Biochemist: The target is a DUF1842 domain-containing protein from Neisseriales, with this sequence: MANTIHITASDNQVILTAYVWGNSYQIADIKSGNSNPVNVTINLKQGQYTGPLSLDGVDTPLSGTYNVYLAPGQYTLVGTGINWGGPQSFAVSLNGAALKTQYSNPEEGVVWASVPTKLQQ

The starting design is a 75-residue minibinder: GKVIFFIEDEYSEEEKEIIRKRAKELAEKIKELLKKEGGDYFINLFNFPNDNLEALVVTKKGLFEYSYEYLVLNQ

Structure prediction before any mutation:
Amino acid sequence: MANTIHITASDNQVILTAYVWGNSYQIADIKSGNSNPVNVTINLKQGQYTGPLSLDGVDTPLSGTYNVYLAPGQYTLVGTGINWGGPQSFAVSLNGAALKTQYSNPEEGVVWASVPTKLQQ
Amino acid sequence: GKVIFFIEDEYSEEEKEIIRKRAKELAEKIKELLKKEGGDYFINLFNFPNDNLEALVVTKKGLFEYSYEYLVLNQ
Repeated sequence: MANTIHITASDNQVILTAYVWGNSYQIADIKSGNSNPVNVTINLKQGQYTGPLSLDGVDTPLSGTYNVYLAPGQYTLVGTGINWGGPQSFAVSLNGAALKTQYSNPEEGVVWASVPTKLQQ
Repeated sequence: GKVIFFIEDEYSEEEKEIIRKRAKELAEKIKELLKKEGGDYFINLFNFPNDNLEALVVTKKGLFEYSYEYLVLNQ
């Protein structure tokens, strides 16, 4: 089954990382502003890892469907949300299920972290 | 600096206590490293499916990763 990630809010920056024993692979680094919509789909394709999806939507709405390549294996997906000040909003799903929040903080800096989520690639 | 920690429910309470002690050791070693560099930090500690314990550290300089085996046991 192919893995699909949806990012529908990133105020201001969400970083997704897939971990396997001894290694980590950044999947996404999505930046946006508080008034710009985000509607990003990532298809995790099986293959040699060639780098993360990096998008900067501070001045422009983000949308689209993108491929990120990750070798087959059993990973742990971890989300980190960063806010530069002002309103914050983070929304990430894996295969239609929203990543659960482990940590949130109304101030700036790292203000959101997901519960580590198993990812079978 | 802030530290958070995730531990899976499948462990017994005795196993969880061992893992919590290891998480504390790992966090203290990371804080020692970060003291030398200065600045604020966020430490996210968690178990991987096939690992014991790992840390993702976020600073103004970037993201860094440490493992209990590498940073604590290898010291």

How does it sit on the target?

Structural biologist: Every structure and binding verdict here is computed, not measured. The binder presents four strands. On the first, K2, I4 and F6 lie along target Q102, Y103, V115 and P116, and F5 makes a backbone hydrogen bond to target Q102. On the second, F42 meets target Y103, V110 and A113, F46 meets target Y19, V78 and P116, and F48 meets target Y19 and T76. The third sets V58 against target V110. On the fourth, L63 touches target I15, and E65 hydrogen-bonds to target Y19 and S24. This design is our first reference.

Biochemist: Would a variant with F42Y and E65F lose grip on the target?

Structural biologist: Yes, its predicted grip loosens, and it has no reliable placement. Binder position 42 gains a hydroxyl beside nonpolar target V110 and A113, while 65 loses the carboxylate that bonds to target Y19 and S24. Either could be responsible. The reference stands.

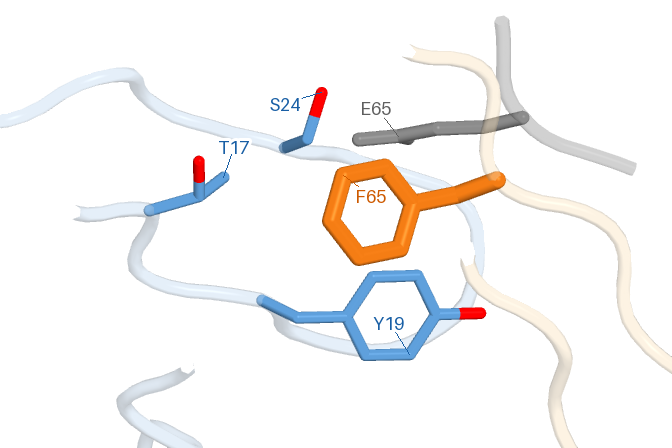
E65F near target T17, Y19 and S24, with the old side chain gray, the new one orange and target residues blue. Only one of the repeated predictions is pictured each time, with dashes for its possible hydrogen bonds; a bond that most other predictions lack is treated as absent in the text.

Biochemist: If we make L56E and E65Y, do we lose affinity?

Structural biologist: No, we gain predicted affinity, and this becomes the reference. On the third strand, L56 only grazes the target, whereas E56 hydrogen-bonds to target Y19 and T80, whose hydroxyls suit a polar partner. Binder Y65 trades the glutamate's bonds for packing across target Y19 and G22 to S24, plus a bond to the G22 backbone. The binder's F5 backbone bond is lost. Neither substitution can take sole credit.

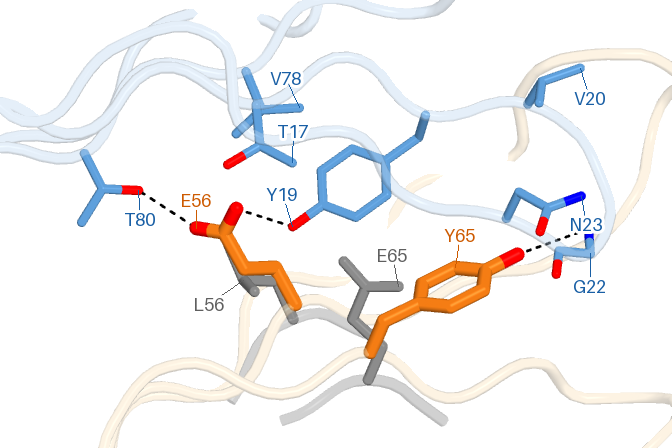
E65Y and L56E with target Y19, G22, N23 and T80.

Biochemist: Is F6Y with E56Q a gain or a loss for binding?

Structural biologist: Seemingly neither; the prediction is a wash, so neither is kept. Binder Y6 covers target Q102, V115 and P116 as phenylalanine does, and Q56 retains the bonds to target Y19 and T80. That suggests hydrogen bonding matters more than charge at 56.

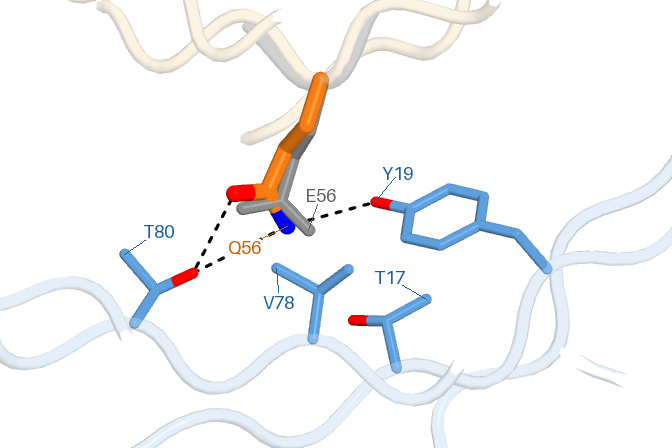
E56Q with target T17, Y19, V78 and T80.

Biochemist: Do F42I and E54I push affinity up or down?

Structural biologist: Far down in the prediction, with no dependable bound structure, so we keep the reference. Third-strand E54 hardly reaches the target, but binder F42 lies against target Y103, V110 and A113. Branched isoleucine may replace that flat ring poorly, though the pair doesn't isolate it.

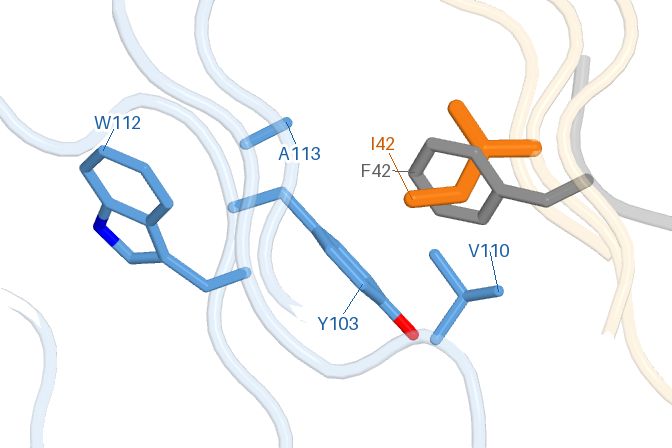
F42I with target Y103, V110, W112 and A113.

Biochemist: How does binding shift, if at all, with E8D and Y65S?

Structural biologist: Predicted binding doesn't shift, and neither does the reference. Binder loop residue 8 skims target K118 either way. S65 gives up the tyrosine's contacts, while binder F48 and N50 pick up target V20 and W21. The ring at 65 seems dispensable, or those contacts compensate.

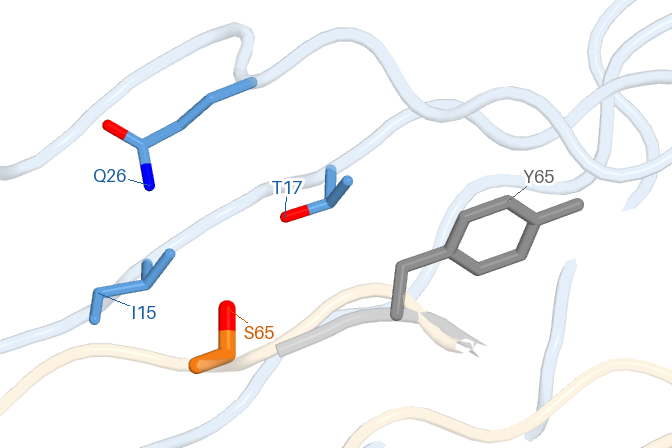
Y65S near target I15, T17 and Q26, with the old binder laid onto the new pose.

Biochemist: Would a variant with F46Y and P49M lose grip?

Structural biologist: Yes, its modelled grip loosens greatly, and no clear pose emerges, so both are dropped. Binder F46 sits among target Y19, T76, V78 and P116, where a hydroxyl might be costly to bury. Binder P49 touches target V20 and may stiffen its own loop. Either change could explain the loss.

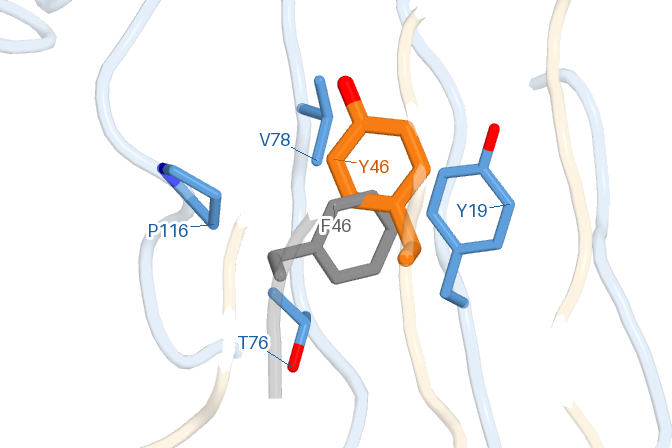
F46Y with target Y19, T76, V78 and P116.

Biochemist: If we make F42M alone, do we lose affinity?

Structural biologist: Yes, predicted affinity falls steeply, and the binder's placement becomes uncertain. Methionine is hydrophobic too, so the patch formed by target Y103, V110 and A113 probably needs the shape and rigidity of the phenyl ring. F42 stays.

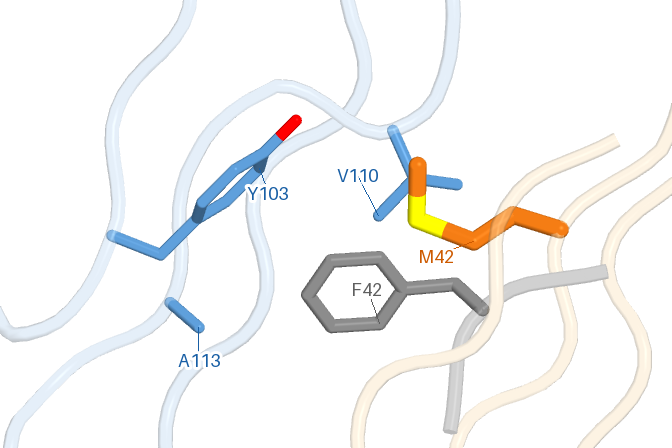
F42M with target Y103, V110 and A113.

Biochemist: Is E54M a gain or a loss?

Structural biologist: Neither, by the prediction. Binder E54 only brushes target Y19, V20 and W21. Methionine settles against that Y19 ring and the binder's F5 backbone bond returns, but with no clear benefit, so the reference is unchanged.

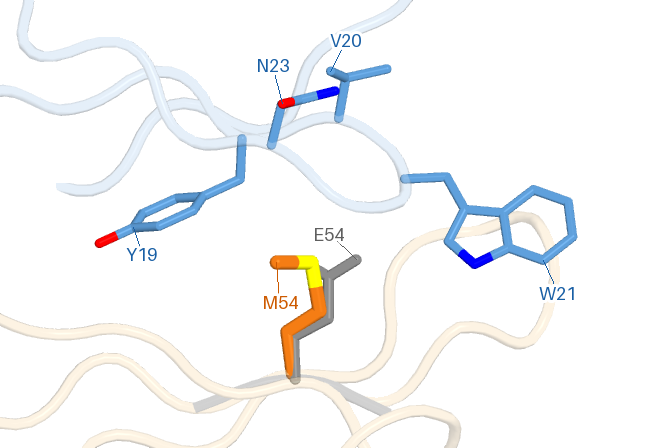
E54M with target Y19, V20, W21 and N23.

Biochemist: Do F42R and Y65F move affinity up or down?

Structural biologist: Sharply down, as computed, with no trustworthy pose, and neither is kept. Arginine brings a charge to the largely nonpolar patch around target V110, and binder position 65 loses its hydroxyl. Given F42M, I suspect mainly the arginine.

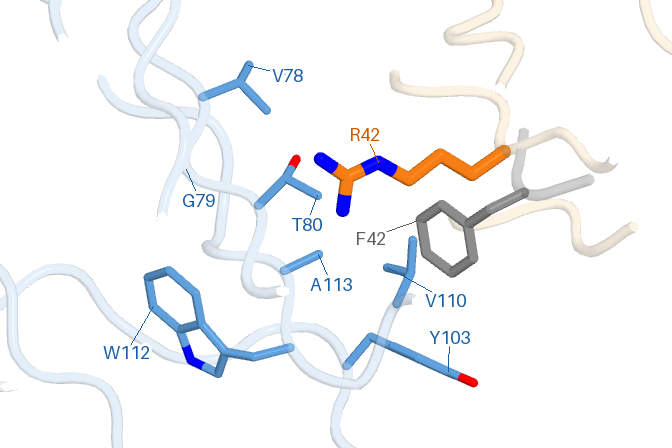
F42R near target Y103, V110 and A113, with the variant laid onto the earlier design's pose.

Biochemist: How does binding shift with E56Q and Y65S together?

Structural biologist: It isn't predicted to shift, so the reference holds. Binder Q56 still bonds to target Y19 and T80. S65 loses the tyrosine's reach across target G22 to S24, but here touches and hydrogen-bonds to target Y19. Both positions appear to accept other polar side chains.

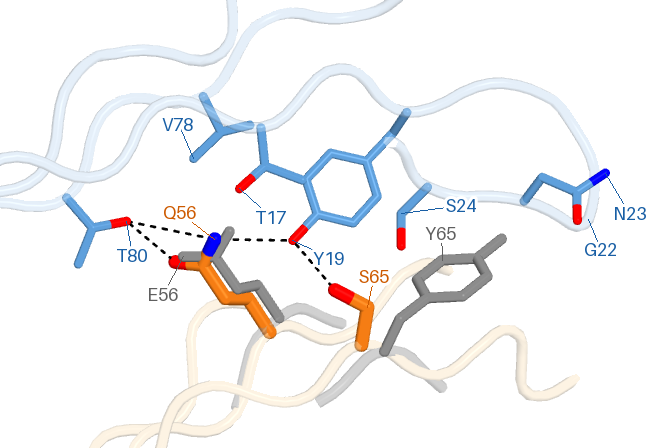
E56Q and Y65S with target Y19, G22, S24 and T80.

Biochemist: Would F6L with F42G weaken the binder's grip?

Structural biologist: Yes, the expected grip is far weaker, without a convincing bound arrangement, so both are discarded. Glycine removes the whole side chain facing target Y103 and V110, which probably dominates. The effect of leucine beside target V115 and P116 can't be separated out.

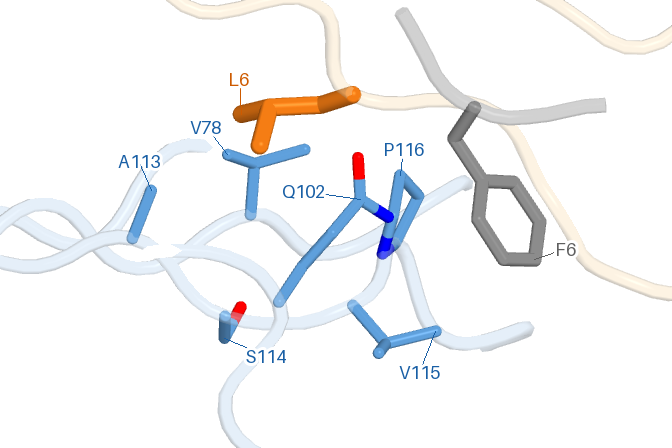
F6L with target Q102, V115 and P116.

Biochemist: If we make F6Y and F48D, do we lose affinity?

Structural biologist: No, the predicted gain is large, and this is the new reference. Binder Y6 keeps the same partners. On the second strand, F48 rests on target T76 and P116, whereas D48 touches target V20 and hydrogen-bonds to the W21 backbone. A short carboxylate suits an exposed backbone amide. Binder F5 and N47 also gain backbone bonds to target Q102 and T76, and P49 reaches target Q74. Since F6Y made no difference alongside E56Q, D48 is the likelier cause.

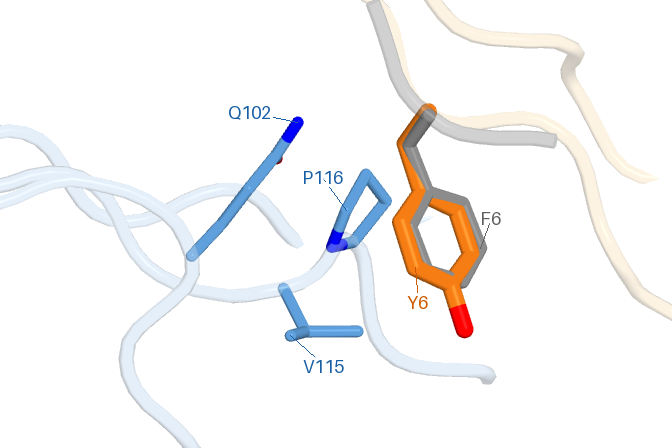
F6Y with target Q102, V115 and P116.

Biochemist: Is K2I a gain or a loss?

Structural biologist: A wash in the prediction, so K2 stays. Both side chains lie against target Y103, and binder F42 adds contact with target A113. Lysine probably contributes through its hydrocarbon stem, which isoleucine can mimic.

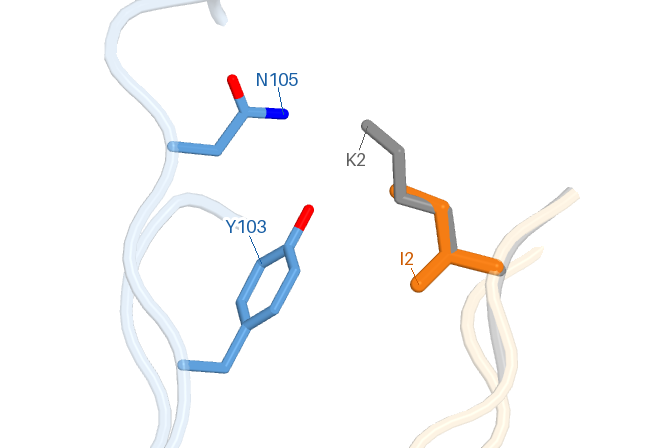
K2I with target Y103 and N105.

Biochemist: Does K2A push affinity up or down?

Structural biologist: Predicted affinity goes far down, so we retain K2. Alanine still touches target Y103, and binder F42 again gains target A113, so the contacts don't explain it. Perhaps a methyl group covers too little of the tyrosine compared with lysine or isoleucine.

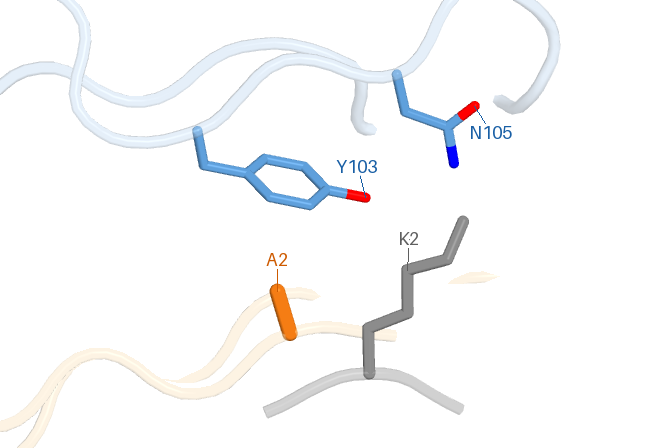
K2A with target Y103 and N105.

Biochemist: How does binding shift with D48Y and P49Q?

Structural biologist: Modelled binding shifts far downward, and the reference stays. Binder Y48 spreads over target V20, W21, Y75 and T76 and bonds to the Q74 backbone, but the bond to target W21 goes. Binder Q49 loses proline's packing on target V20, Q74 and Y75, and the binder's N47 backbone bond disappears. The added aromatic surface apparently can't repay those losses.

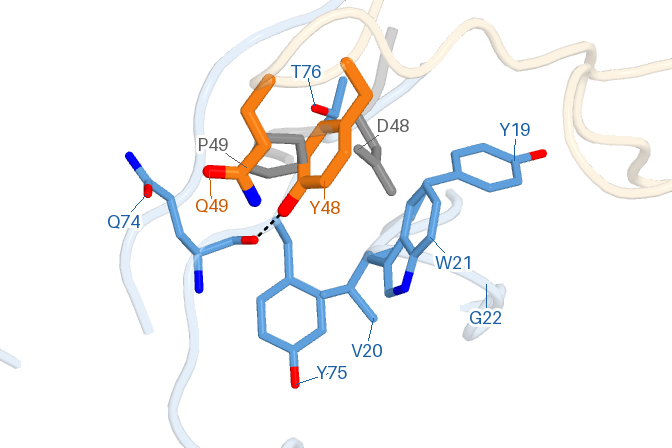
D48Y and P49Q with target V20, W21, Q74, Y75 and T76.

Biochemist: Would E54M, made on the current reference, cost us grip?

Structural biologist: No, the predicted grip tightens, making this the reference. Binder position 54 exchanges a bond to the target G22 backbone for packing on target Y19 and G22, and binder D48 now bonds to that backbone as well as to target W21. Some contacts go, including binder N47's bond to target T76. The same substitution was neutral earlier, so its value may depend on D48 taking over the polar role.

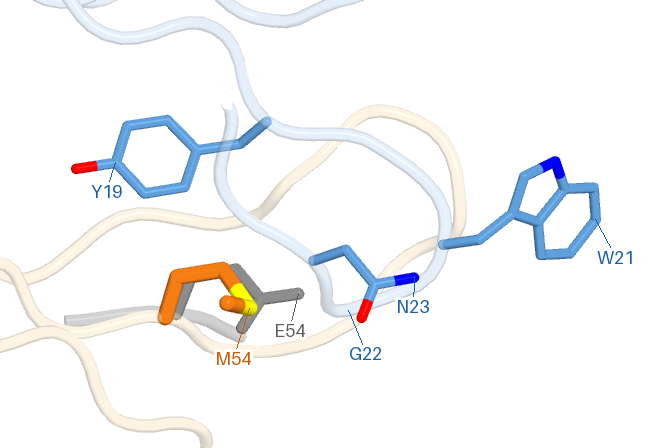
E54M with target Y19, W21, G22 and N23.

Biochemist: If we make N50H, do we lose affinity?

Structural biologist: No, predicted affinity is kept. In the binder's loop, N50 leans on target W21 and bonds to its backbone. Histidine also packs and hydrogen-bonds with that residue, apparently an even trade, so N50 remains.

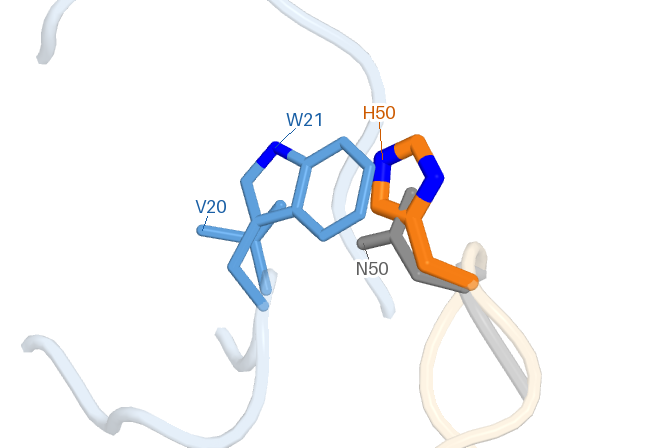
N50H with target V20 and W21.

Biochemist: Is D48L with M54S a gain or a loss?

Structural biologist: A predicted loss, so neither carries forward. Binder L48 touches target Y19, V20 and T76, but its side chain cannot bond to the target's W21 and G22 backbone. Binder S54 makes no steady contact, and P49 leaves target Q74 to T76. New contacts elsewhere seem not to compensate, and either substitution may contribute.

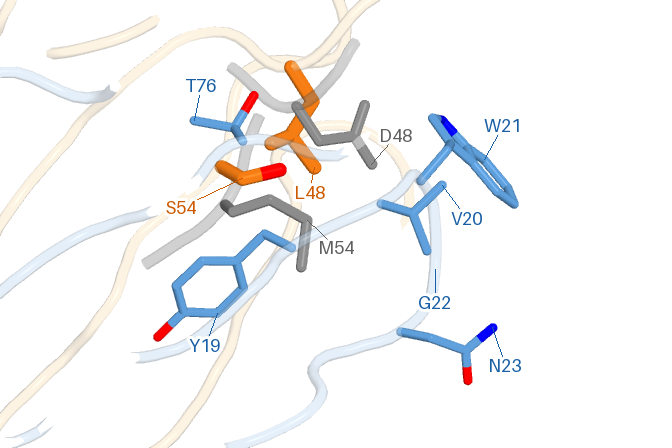
D48L and M54S with target Y19, V20, W21, G22 and T76.

Biochemist: Does Y6F send affinity up or down?

Structural biologist: Neither direction, as modelled, and Y6 stays. Both rings cover target Q102, V115 and P116. The hydroxyl seems unimportant, which supports F48D as the source of the earlier large gain.

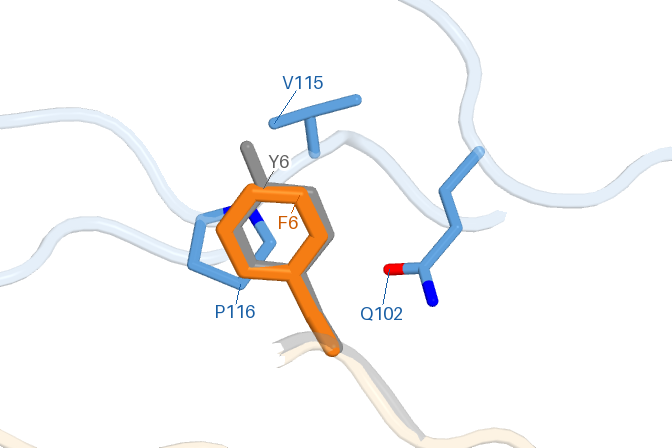
Y6F with target Q102, V115 and P116.

Biochemist: Which design ranks best overall?

Structural biologist: The one carrying F6Y, F48D, E54M, L56E and E65Y. It has a confidently modelled interface and is predicted to bind far better than the start: GKVIFYIEDEYSEEEKEIIRKRAKELAEKIKELLKKEGGDYFINLFNDPNDNLMAEVVTKKGLFYYSYEYLVLNQ

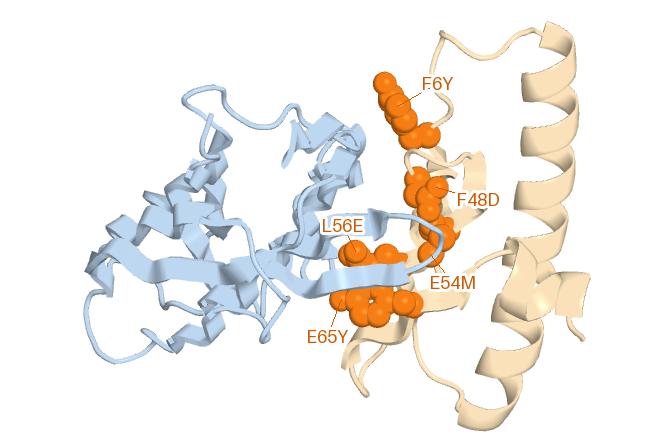
The whole final complex, with the target pale blue, the binder pale orange and side chains that differ from the start as orange spheres.

Biochemist: What does this target want from a binder?

Structural biologist: The predictions favor nonpolar packing flanked by well-placed hydrogen bonds. They favor phenylalanine at binder position 42, against target Y103 and V110. Every variant replacing it fares worse, though only methionine is tested alone. Phenylalanine at 46 and proline at 49 look worth keeping, on evidence from paired substitutions, and position 2 seems to need a sizeable side chain, such as lysine or isoleucine, over target Y103.

On the polar side, they favor aspartate at binder position 48 for the target's W21 and G22 backbone, accompanied by methionine at 54 against target Y19. Glutamate or glutamine at 56 suits the hydroxyls of target Y19 and T80. The binder has more freedom elsewhere, with phenylalanine or tyrosine at 6, asparagine or histidine at 50, and tyrosine or serine at 65.

They argue against replacing binder F42, trimming position 2 to alanine, or putting a bulky, hydrophobic side chain at 48, where the target's loop offers backbone hydrogen bonds.